An arginine stands out from a helix of the target, a DUF7086 domain-containing protein from Pentapetalae, and the starting binder meets it with a cluster of acidic side chains. This 70-residue minibinder lays its two helices against that helix and a loop near the target's C-terminus.

Target sequence: MNNNGGNDEALNLSLSTATPPPWSTTIRISTRHHRRRIRPNQTAGAGAGAIPPPYPWATSRRAAVHDLRHLQASGISRIAGDVQCKRCERTYEVEFDLHEKFRAVASYVVRNREEMRQRAPAAWMNPTLPDCRYCGQGNCVKPVLTTKKKSINWLFLFLGELIGCCKLAELKYFCKHTKNHRTGAKDRVLYLTYLEICRQLDPIGPYHP

Starting binder: NNQRRKELLQRRKNAKKSIKFLKEELKIAKRKLKKASGKDRKKIIKDIKEDIRAIRFQKRKLKKVEEELQ

Structure prediction before any mutation:
Amino acid sequence: MNNNGGNDEALNLSLSTATPPPWSTTIRISTRHHRRRIRPNQTAGAGAGAIPPPYPWATSRRAAVHDLRHLQASGISRIAGDVQCKRCERTYEVEFDLHEKFRAVASYVVRNREEMRQRAPAAWMNPTLPDCRYCGQGNCVKPVLTTKKKSINWLFLFLGELIGCCKLAELKYFCKHTKNHRTGAKDRVLYLTYLEICRQLDPIGPYHP
Amino acid sequence: NNQRRKELLQRRKNAKKSIKFLKEELKIAKRKLKKASGKDRKKIIKDIKEDIRAIRFQKRKLKKVEEELQ
């Protein structure tokens, strides 16, 4: 289908490929040629803040995921996470299509952001849970949340609109490490978490304050 | 006064980006509607109506912001 006009440059702001991205730290040479010897002492301050990425779509920074352009280039189009039925207790993996689910959340945000007045809507605060694949029980499949805050699968929770399943403390951890305000009630912190993930995925989009 | 201008420039940028985003969503939804059979059509039509409403709202915001920047 052809474009009908020049101003229909379809959201090319979200997928700019013409210039190196500002996050180009990921294209810097990560070299192993310094693996010549193992020193007996640890260096002070080395590795502060960095973690092993907990998922293929996560970065080495806490509470940070790769943007859509990076994920596309890496061949990552499906985002997986573990869930558990509250009734039959089976655990299983659920997979989301990255672009389809991102567009669903992003369109909701863009349509409704002003009306939210920086507070998460009821649907985010109290998510409707999926039906169980095995026992059929409605509203019963919860995400499996790790005990370590640094290992929370933020992108999976975002795409499933399940971030509200997190405790306030986990949301405050996210906001701390993304330099968002982390004071306030859960609805404000949850709102900031959603908007921040939108910005991380699509940095040139309309999600800035 | 400089703080107010900075705020207005950001609001203008957000409104322009929102309109671009919503226009692309509207294009995608119209294309999906051509292929949709009866059951899926209601959802797509609702999305189209919401996109149109949101575009109209953002255009009004943009006009107001641009008038204040003059």

All structures and changes in binding described here are computed, not measured in a laboratory. Each candidate is made from, and compared with, the template, meaning the best design so far.

Would Lys17→Glu together with Phe21→Lys tighten or loosen the binder's grip on the target?

Prediction: Loosen it greatly. In the template's first helix, Lys17 hydrogen-bonds to the backbone of target Ile204 and lies against Ile204 and Pro206, while Phe21 covers target Ala106, Ser107 and Val110. The candidate cannot be placed reliably on the target. Either the charge reversal or the loss of the ring could be responsible.

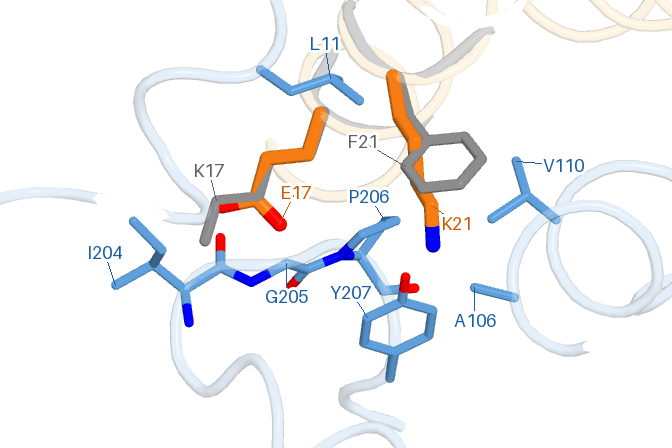
Lys17→Glu and Phe21→Lys on the template's pose, with old side chains gray, new ones orange and target residues blue, including Val110, Ile204 and Pro206. In every panel, a dashed line is a polar contact in that particular model; only those that persist from model to model count as bonds in the text.

Might a candidate with Ser18→Thr and Phe21→Lys be expected to bind more poorly?

Prediction: Yes, much poorer binding is expected. Binder Ser18 only grazes target Val110 and Pro206 in the template, and again no dependable binding arrangement emerges. The shared Phe21→Lys suggests that a charged side chain suits this largely nonpolar patch poorly, although neither candidate isolates it.

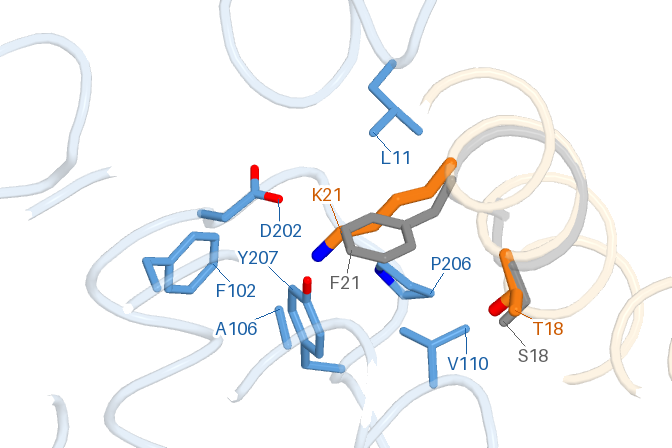
Ser18→Thr and Phe21→Lys on the template's pose, near target Ala106, Val110 and Pro206.

True or false: Asp47→Lys would boost the binder's affinity for the target.

Prediction: True, modelled affinity goes up, and this candidate becomes the template. Asp47, in the binder's second helix, forms a salt bridge with target Arg111; lysine puts a like charge there instead. The binder shifts, and its Glu50 stops packing against Arg111. These contacts do not explain the gain.

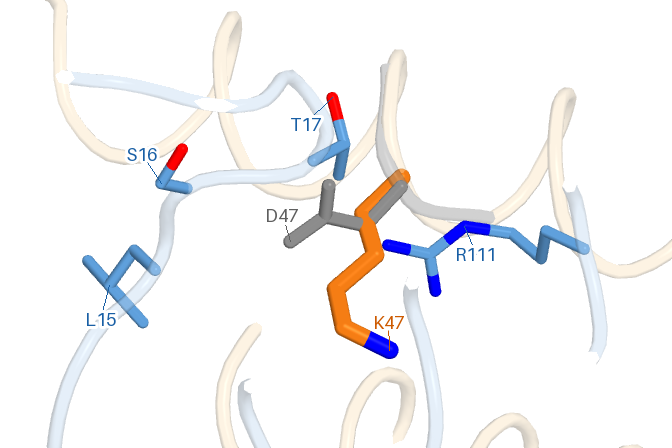
Asp47→Lys beside target Arg111, with the old binder laid onto the new pose.

Does Glu25→Trp affect how the binder binds the target?

Prediction: It seems to: binding weakens sharply. Glu25, in the binder's first helix, forms a salt bridge with target Arg103, and with tryptophan the binder has no convincing placement. The bulky, neutral ring cannot supply that charge pairing, which may account for the loss.

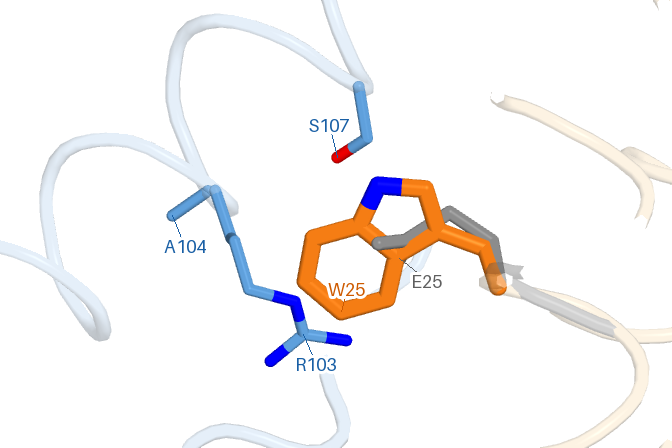
Glu25→Trp on the template's pose, with target Arg103, Ala104 and Ser107.

Would Lys17→Arg with Ser18→Ala tighten or loosen the hold on the target?

Prediction: Tighten it, and both replacements join Lys47 in the template. As the binder shifts, Arg17 keeps lysine's packing along the target loop and its hydrogen bond to the Ile204 backbone, and also bonds to the backbone of Gly205. Ala18 rests against target Pro206, which serine only brushes. Arginine's broad, donor-rich tip suits backbone carbonyls, and alanine's methyl suits a proline ring, so either or both may help.

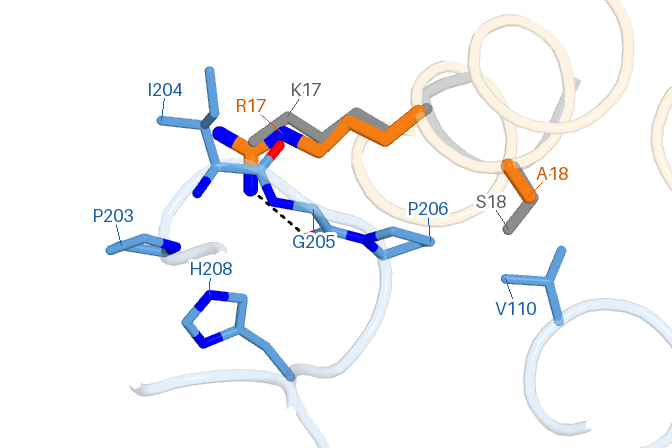
Lys17→Arg and Ser18→Ala with target Val110, Ile204, Gly205 and Pro206.

Might Lys30→Gln combined with Lys47→Asp be expected to weaken binding?

Prediction: Yes, poorer binding is expected. Binder position 30, in the first helix, has no lasting target contact with either side chain. Asp47 restores the salt bridge to target Arg111, and the binder shifts. The result fits the earlier preference against aspartate here, though Gln30 may contribute. A salt bridge evidently does not guarantee a better design.

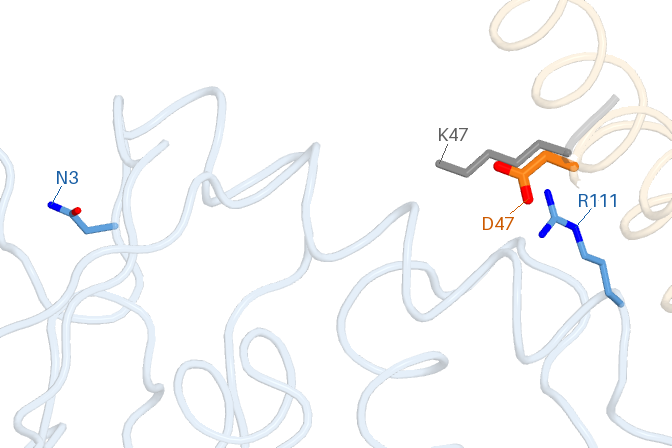
Lys47→Asp with target Asn3 and Arg111.

True or false: Asp40→Lys would raise affinity for the target.

Prediction: False; computed affinity stays about level, and the template is unchanged. Position 40, in the binder's second helix, makes no consistent contact with the target before or after, which probably explains why reversing its charge matters little.

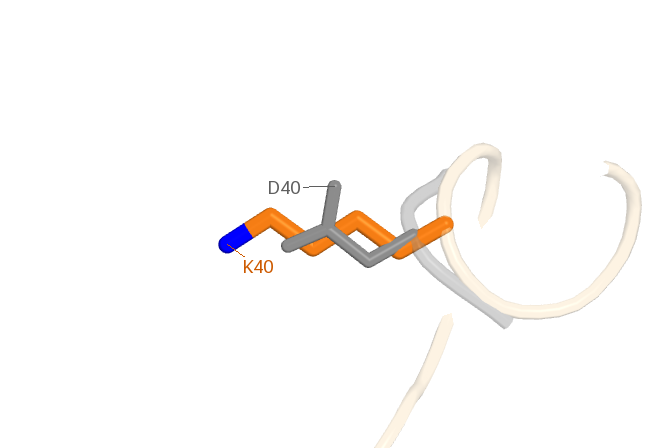
Asp40→Lys, with no target residue close enough to draw.

Do Arg17→Asn and Ala54→Ile together affect binding?

Prediction: They seem to: binding weakens greatly. Binder Asn17 still bonds to the backbone of target Ile204 and touches Pro206, but loses the Gly205 hydrogen bond and the packing against Ile204 and Gly205. In the second helix, Ile54 lies against target Arg111, as alanine does. The binder shifts, its Glu50 loses the salt bridge to Arg111, and its Glu25 leaves target Ser107. Shorter reach at 17, extra bulk at 54, or both could be the cause.

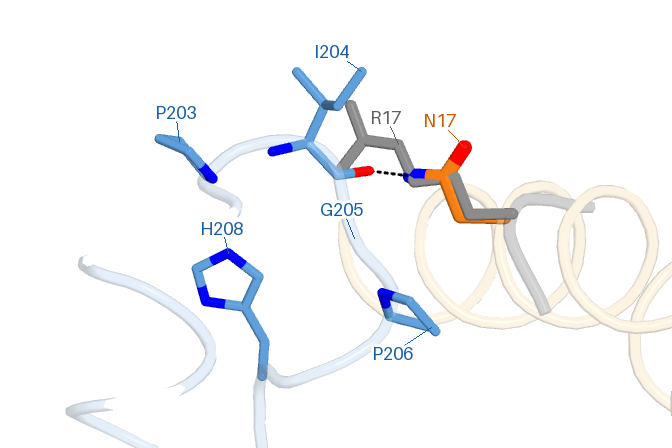
Arg17→Asn beside target Ile204, Gly205 and Pro206.

Would Lys49→Ile tighten or loosen the grip on the target?

Prediction: Neither, likely, so the template keeps Lys49. Neither side chain at this second-helix position engages the target steadily. Binder Glu25 again loses its packing against target Ser107, which suggests that this particular contact is dispensable.

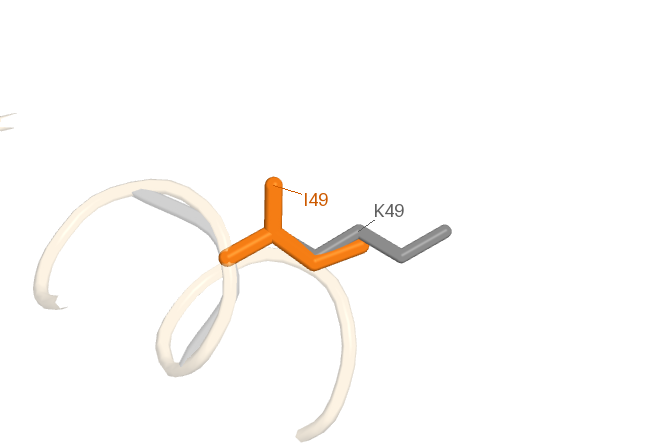
Lys49→Ile, with the old binder laid onto the new pose and no target residue near enough to show.

Might the Arg17→Phe candidate be expected to bind the target more poorly?

Prediction: Yes, far poorer binding is expected. Phe17 packs against target Val110, Gly205 and Pro206, but its ring cannot make arginine's hydrogen bonds to the loop backbone. The binder shifts and its Leu22 gains contact with target Arg111, while its Asn14, Ala18 and Glu25 lose their respective links to target His208, Pro206 and Ser107. Packing alone seems insufficient at 17, where hydrogen bonds may keep the helix aligned with the loop.

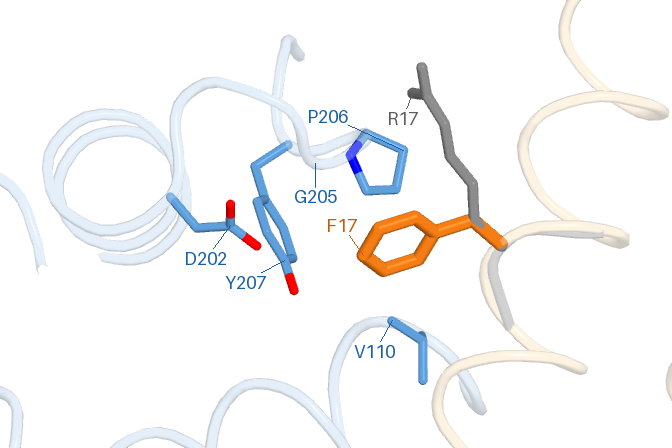
Arg17→Phe near target Val110, Gly205 and Pro206, with the old binder laid onto the new pose.

True or false: Glu25→Lys would boost the binder's affinity.

Prediction: False; expected affinity drops steeply. The replacement puts a positive charge where glutamate pairs with target Arg103, and no trustworthy pose results. Since both tryptophan and lysine fare badly here, the negative charge is probably what counts.

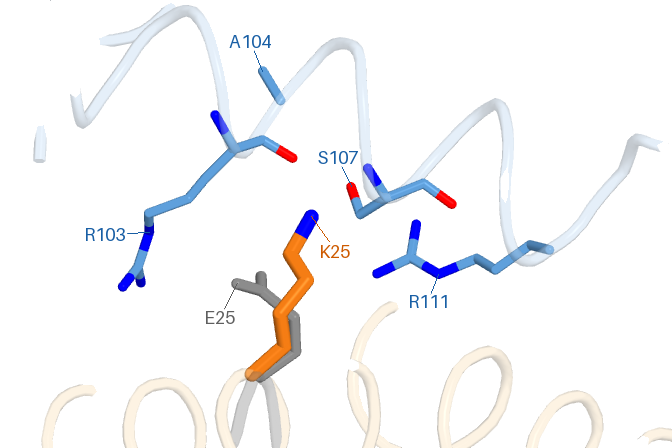
Glu25→Lys on the template's pose, with target Arg103, Ser107 and Arg111.

Does Lys47→Met change how well the binder binds?

Prediction: It doesn't appear to, and Lys47 stays. Both side chains only skim target Arg111, although the binder shifts and its Lys61 stops packing against target Glu114. Because neutral methionine does about as well as lysine, the earlier gain probably comes from removing aspartate rather than adding a positive charge.

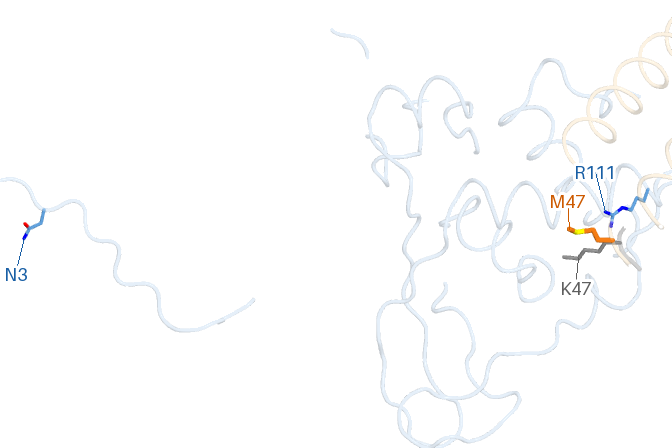
Lys47→Met with target Asn3 and Arg111.

Would Asn14→Ser tighten or loosen the hold on the target?

Prediction: Loosen it greatly. Asn14, in the binder's first helix, lies against target Pro206 and hydrogen-bonds to the backbone of His208. Serine scarcely reaches Pro206 and loses that bond, and binder Arg17 loses its bond to target Gly205 as well. Serine is also polar, but seems too short to bridge this gap.

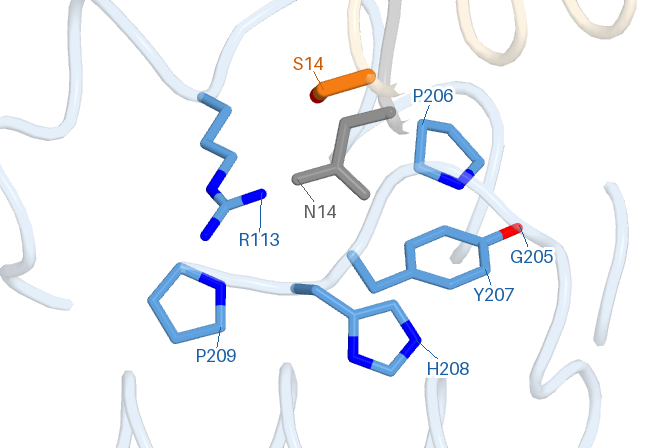
Asn14→Ser with target Gly205, Pro206 and His208.

Might Phe57→His be expected to make binding poorer?

Prediction: No; binding should be similar, and the template keeps Phe57. In the binder's second helix, phenylalanine rests against target Glu114, whereas histidine hydrogen-bonds to it. One interaction may offset the other. Binder Glu25 also loses its contact with target Ser107, again without evident cost.

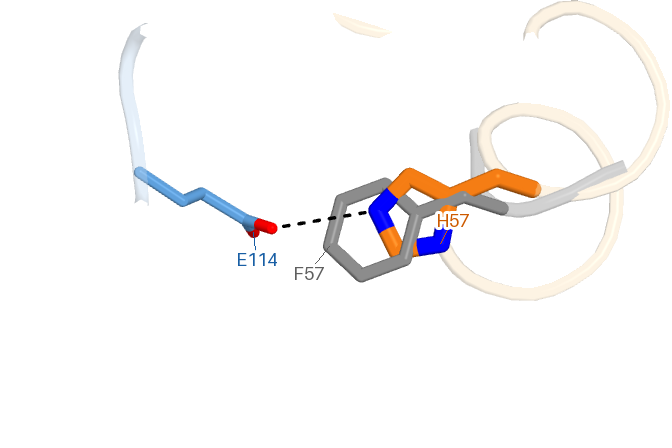
Phe57→His beside target Glu114.

True or false: Lys32→Trp with Gln58→His would increase affinity for the target.

Prediction: False; modelled affinity goes down. Lys32, in the binder's first helix, has no stable partner on the target, whereas Trp32 bonds to the backbone of target Thr19 and lies along Pro20, Pro21 and Pro22. In the second helix, Gln58 only grazes target Val110 and Glu114, while His58 bonds to the Val110 backbone. The binder shifts, bringing its Lys43 and Ile44 against target Trp23. The added contacts do not explain the decline, and neither replacement can be singled out.

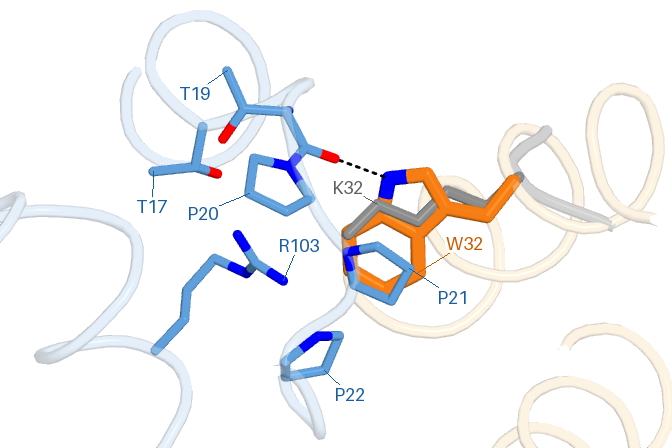
Lys32→Trp near target Thr19, Pro20, Pro21 and Pro22, with the old binder laid onto the new pose.

The best design carries Lys17→Arg, Ser18→Ala and Asp47→Lys, and is predicted to bind far better than the starting binder, with a confidently modelled interface.

Final binder: NNQRRKELLQRRKNAKRAIKFLKEELKIAKRKLKKASGKDRKKIIKKIKEDIRAIRFQKRKLKKVEEELQ

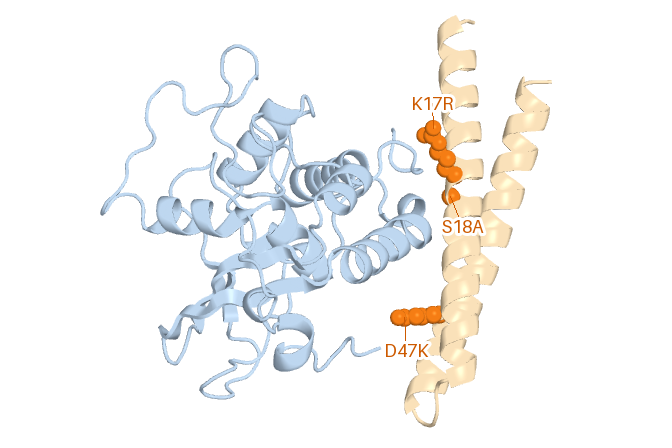
The whole final complex, with the target pale blue, the binder pale orange and the side chains that differ from the start as orange spheres.

The predictions favor a binder whose first helix hydrogen-bonds to the backbone of the target's C-terminal loop, through asparagine at 14 and arginine at 17, with a small alanine at 18 against target Pro206. Further along, they favor glutamate at 25 opposite target Arg103 and, less certainly, a nonpolar ring at 21 over target Ala106 and Val110. In the second helix, Glu50 and Asp51 pair with target Arg111 and Lys61 with target Glu114, though no candidate tests them directly. Binder position 47 accepts lysine or methionine, and 57 accepts phenylalanine or histidine.

The choices the predictions disfavor in the binder are a shortened side chain at 14, one that cannot hydrogen-bond at 17, loss of the acid at 25, aspartate at 47 despite its salt bridge, and probably lysine at 21.